A nanobody against an HTH iclR-type domain-containing protein from Opitutae

The starting design is a nanobody that rests CDR1 and CDR2 against a target helix and reaches into the neighbouring loops with CDR3. Its target is an HTH iclR-type domain-containing protein from Opitutae, possibly just one domain of it. All structures and binding effects here come from computation, and none has been measured.

Target: MEIKCSSDRVEASAPALERGLRLLQLLEGHSSMSLDQISRQLETPKASTLRLLATLEQMGIVRKIPEKRYQALFRLQPLQSPIERFRDSLKARMTMLVASTDCTVEWYEPTCDGMQLIHQTNPETELCVQARPGFLRDWHTELEAVICVGHAFASQAPPLKKSQHYTANGILCPIDREEIQKRIRHAKSQQTAYDLPFNSNGVRRFAAAAFDPDDLSFLGVLAVAEVYHFSRANEPEFIIQSLTQTLKQ

Starting design: QVQLQESGGGLVQAGGSLRLSCTASGRTDRIRYMGWFRQAPGKDREFVAAILPEDGLTDNAGSVKGRFTISRDNAKNTVYLQMNSLKPEDTAVYYCAAKLRPRSFYEPPRFYWGQGTQVTVSS

Computed backbone of the complex, before any changes:
């Protein structure tokens, strides 16, 4: 946790509480500090500072050590955010999904510029789809599965008037406006989309929207990325069902 | 090749318990994934639970969460499905499934299936 004060100091409703928390933050940065040092840096009289220290010592949060010095026994840390908890809960499920599909599994979150890859779990085969975390699928270049679901649900997605798709013949072609809207509406109704037959790099990607189980807000997209090969393609419905099952847990 | 043998099915009253077993033989050293699926009359086969034997990671369908537990005994190449608080809607044929690590990308993906064991839950 980072306590921030503006340059125009606003007096807290409970100034002693604010000073106590700042005292803990101050002590975290030092192995120990004397009363005089603490008083000077908090800009708080020694008597008040001593009362704060006495309270914190009584609570077992600070201890007094030799030579009239004080040491914090605790630090302030932010609680894990809901999205961080969700990401952690998803990692094991992504491993399960890789094991059942033999395909790369990807987790994307929306940004102003597109859908960003946060986590990826790879199959053990020598040939698999691979990108590094932080890779960005921008909103405009190609209406592939992840971006289609992103446009259906992400508030960050801008209006989409032009896009492209990769044809079965390996040609990148414009998609007309009516077809773009049709694909986005379909993804919105199904909460899923997948490439037919593949996107611009020979990958057939399957995507499903994930929502917060408590408030139902859109969190991101879970995807299965299949290297397309005529001799080992999975059934699309199997992959979509596997994605949906993974997200319902 | 892997062969799967289920056992432990039967008739049980609602609220009761059963434990299913699935023993693997053959190329068991390559098993990556083992799981249970079920199929009620007139319905599609549906996922119930899975385990990754090496990792111990498990997964359950929402409809059985809190009631069914999948576990493993790697020395016996066996996985178990402990089914508690059984309901009439749990009545189905239960199939064990396994998936092997492919030796290469070009090895076709394949689930291996047992023959199934009947579970009947009477009201």

Numbering runs sequentially along each chain, with no antibody scheme. The binder's R32, Y33, L52, L57 and D59 cover the target's helical face, formed by A92, T95, M96, A99 and S100. In CDR3, K99 and R101 form salt bridges with the target's D102 and E124, while F105 nestles among its L127, V227, H229 and R232. The binder's F47 and F111 lie against the target's Q245 and F238.

The first variant combines L57R in CDR2 with F105M in CDR3, and it ranks far lower than the start. Leucine touched the target's A92 and T95, and phenylalanine filled the loop site, but the variant cannot be placed reliably. A charge on the helix or the missing ring could be responsible; the pair does not tell us which.

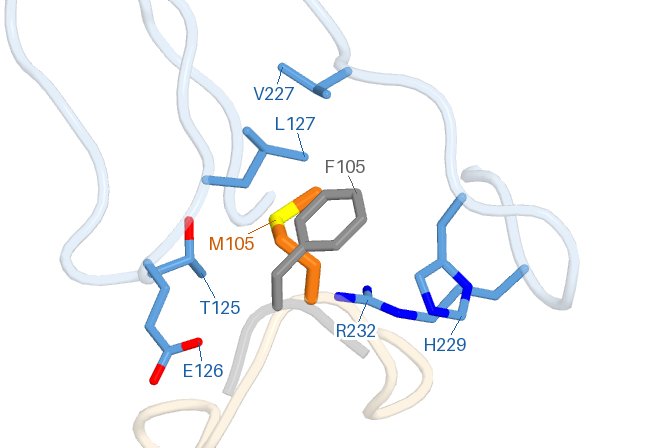
F105M beside target residues L127, V227, H229 and R232, with the old side chain gray, the new one orange and the target's residues blue. Only one of the repeated predictions is pictured each time, with dashes for its possible hydrogen bonds; the discussion ignores those that don't recur across predictions.

P109N, in CDR3, is expected to help. Proline simply leaned on the target's R232. Asparagine keeps that contact and adds hydrogen bonds to the target's N234 and T101 backbone, so a small amide seems suited to this polar spot. The binder's E107 also gains a backbone hydrogen bond to R232, although K99 loses its salt bridge. This becomes the best design so far.

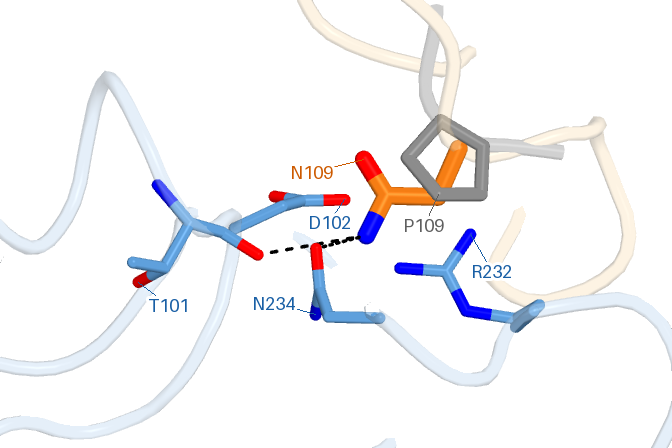
P109N with target residues T101, D102, R232 and N234.

With N109L, the design is a much poorer predicted binder. Leucine sits against the target's D102 and R232 without asparagine's hydrogen bonds, and the return of the binder's K99 salt bridge does not compensate. A branched hydrocarbon probably fits badly between these charged groups.

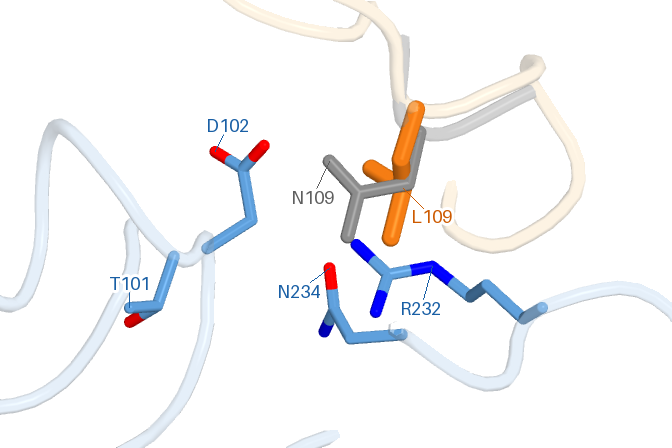
N109L with target residues T101, D102, R232 and N234.

F105E ranks lower than the best design so far. The ring's packing on the target's L127, V227, H229 and R232 disappears, as do the backbone hydrogen bonds to E126 and R232, leaving only a new backbone bond to H229. The site appears to want nonpolar surface, which glutamate supplies poorly.

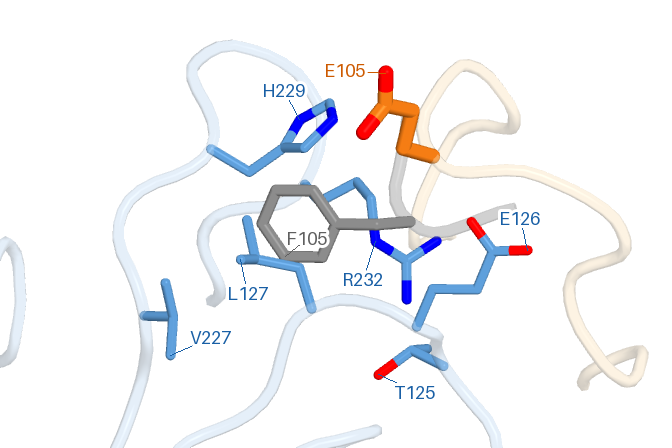
F105E with target residues L127, V227, H229 and R232.

A50W, in CDR2, is predicted to bind far worse. Alanine only grazed the target's M96, and with tryptophan no dependable pose emerges. Most likely the light contact did not mean there was room for an indole.

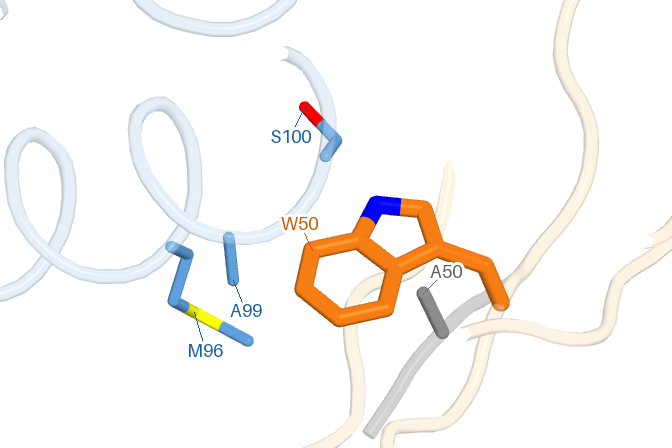
A50W with target residues M96, A99 and S100.

Swapping R32D in CDR1 together with F105I is expected to hurt badly. Arginine lay against the target's A99 and phenylalanine occupied the loop site, whereas the variant has no convincing placement. The charge reversal and the loss of the ring cannot be judged separately.

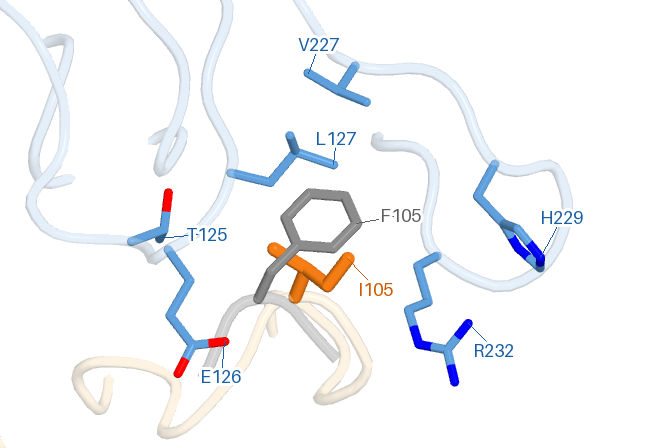
F105I with target residues L127, V227, H229 and R232.

N109S ranks about level with the best design so far. Serine only brushes the target's D102 and R232 and lacks asparagine's hydrogen bonds. The binder's K99 regains its salt bridge, while F105 loses its hold on the target's R232 and Y106 its contact with H229. The tie suggests that a small polar residue is enough here, even without those bonds. Asparagine stays.

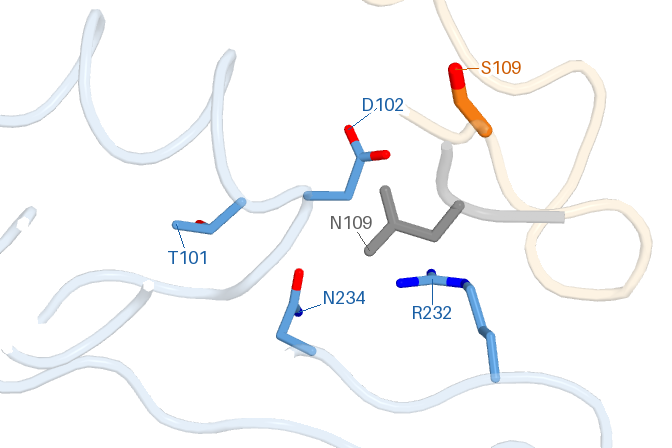
N109S with target residues T101, D102, R232 and N234.

The CDR3 swap K99R gives a poorer predicted binder. Like lysine, arginine touches the target's S100 and bonds to its backbone, and it also reaches T101 and N234. But the binder's N109 loses its own bond to N234, and the bonds from D59 to the target's Q249 and from E107 to R232 go too. The larger guanidinium may gain its contacts by disturbing others.

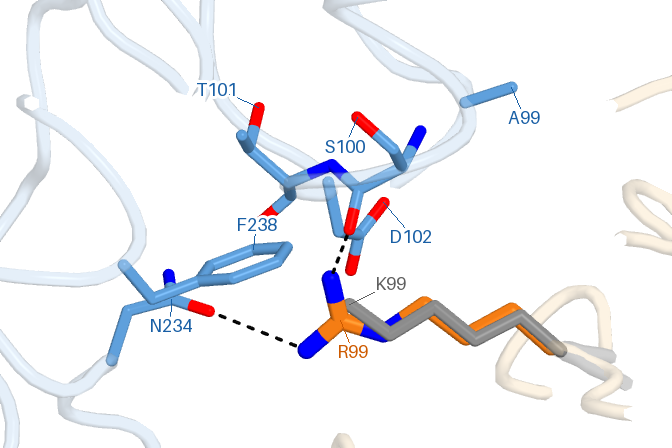
K99R with target residues S100, T101, D102 and N234.

For N109Y, predicted binding is much worse. Asparagine's hydrogen bonds give way to glancing contacts with the target's S100, T101, D102, R232 and N234. The binder's P102 also comes off the target's T125, and E107 loses its bond to R232. The ring is probably too large to settle here.

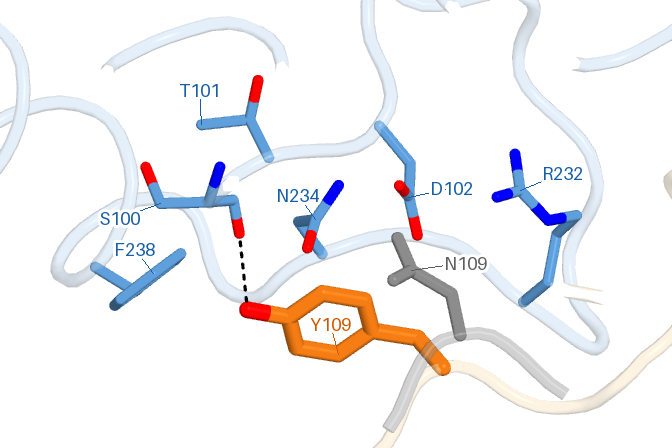
N109Y with target residues S100, T101, D102, R232 and N234.

D59G, in CDR2, ranks higher. Aspartate pressed on the target's M96 and hydrogen-bonded to Q249, while glycine hardly reaches either, so the contacts alone do not explain the gain. Perhaps holding a carboxylate against methionine cost more than the bond repaid. G59 joins N109 in the best design so far.

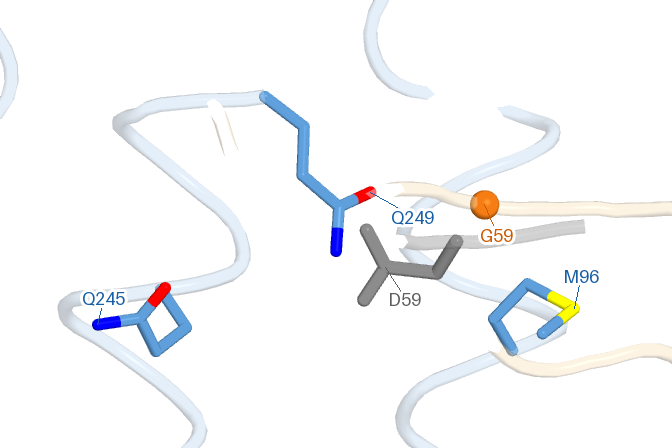
D59G with target residues M96, Q245 and Q249.

F105G is predicted to bind worse. Glycine gives up the ring's packing and the backbone hydrogen bonds, only skimming the target's E126 and R232, and the binder's L52 slips off the target's T95. As with glutamate, the likely cost is an unfilled loop site.

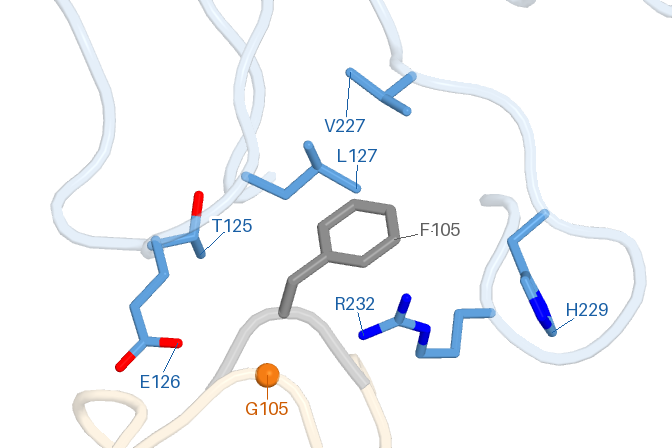
F105G with target residues E126, L127, V227, H229 and R232.

N109E ranks far below the best design so far. In that design, asparagine bonds to the target's N234 and the backbones of T101 and R232, and lies against D102. The glutamate variant yields no trustworthy pose, plausibly because it brings a longer, negative side chain close to that aspartate.

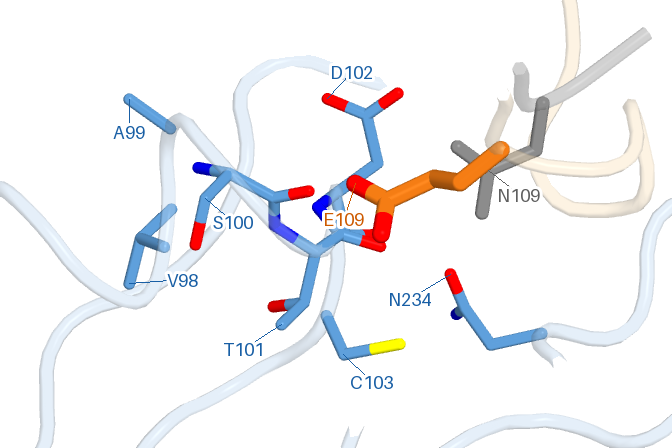
N109E, laid onto the earlier design's pose, with target residues T101, D102 and N234.

T58W, in CDR2, leaves predicted binding essentially unchanged. Threonine and tryptophan both make only marginal contact with the target's M96, so the added bulk presumably points away from the interface. Threonine is kept.

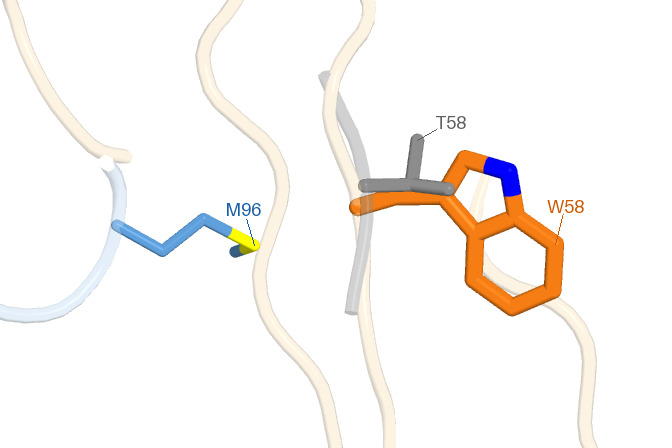
T58W with target residue M96.

Together, L57I and the CDR3 swap E107K make a better predicted binder. Isoleucine covers the target's A92 and T95 as leucine did, while lysine loses glutamate's backbone bond to R232 and scarcely touches it. The binder's Y33 and A50 gain packing on the target's M96, and S104 bonds to E126, though N109 loses its bonds to T101 and N234. A closer fit on the helix may account for the gain, but neither swap can take the credit alone. Both are kept.

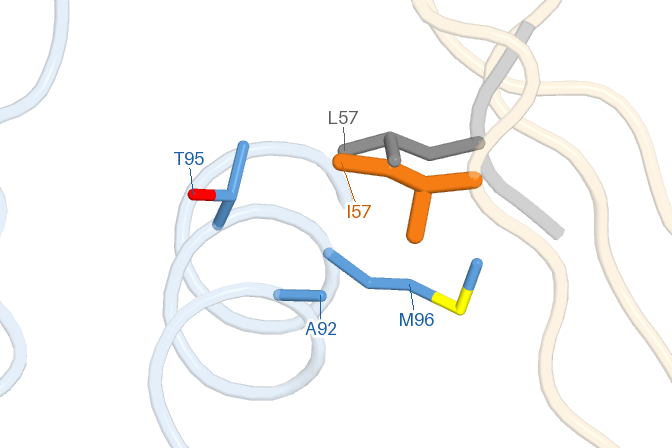
L57I with target residues A92, T95 and M96.

That design is the best overall. It carries L57I, D59G, E107K and P109N, ranks far higher than the start, and has a confidently predicted interface, in which its N109 now hydrogen-bonds to the target's D102.

Final design: QVQLQESGGGLVQAGGSLRLSCTASGRTDRIRYMGWFRQAPGKDREFVAAILPEDGITGNAGSVKGRFTISRDNAKNTVYLQMNSLKPEDTAVYYCAAKLRPRSFYKPNRFYWGQGTQVTVSS

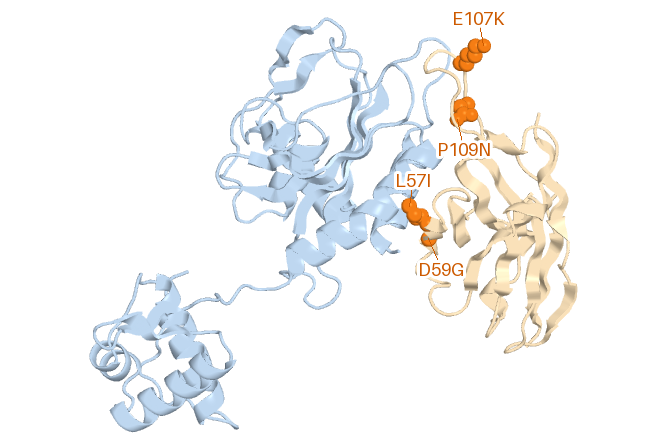
The whole final complex, with the target pale blue, the binder pale orange and the side chains that differ from the start as orange spheres.

The predictions favor a close, largely nonpolar cover for the target's helix from A92 to S100, supplied by the binder's Y33, A50, L52 and I57. Beside the target's M96, they prefer alanine to tryptophan at binder position 50 and glycine to aspartate at 59, while extra bulk at 58 adds nothing. The binder's F47 and F111 remain against the target's Q245 and F238, though neither was varied.

At the target's loops, they favor phenylalanine at binder position 105 to fill the site around L127, V227 and H229, with glutamate and glycine both expected to hurt. The target's acidic D102 and E124 pair with the binder's K99 and R101, and lysine is preferred to arginine at 99. Binder position 109 does best with a small, uncharged polar side chain, asparagine or serine, and the predictions argue strongly against leucine, tyrosine or glutamate there.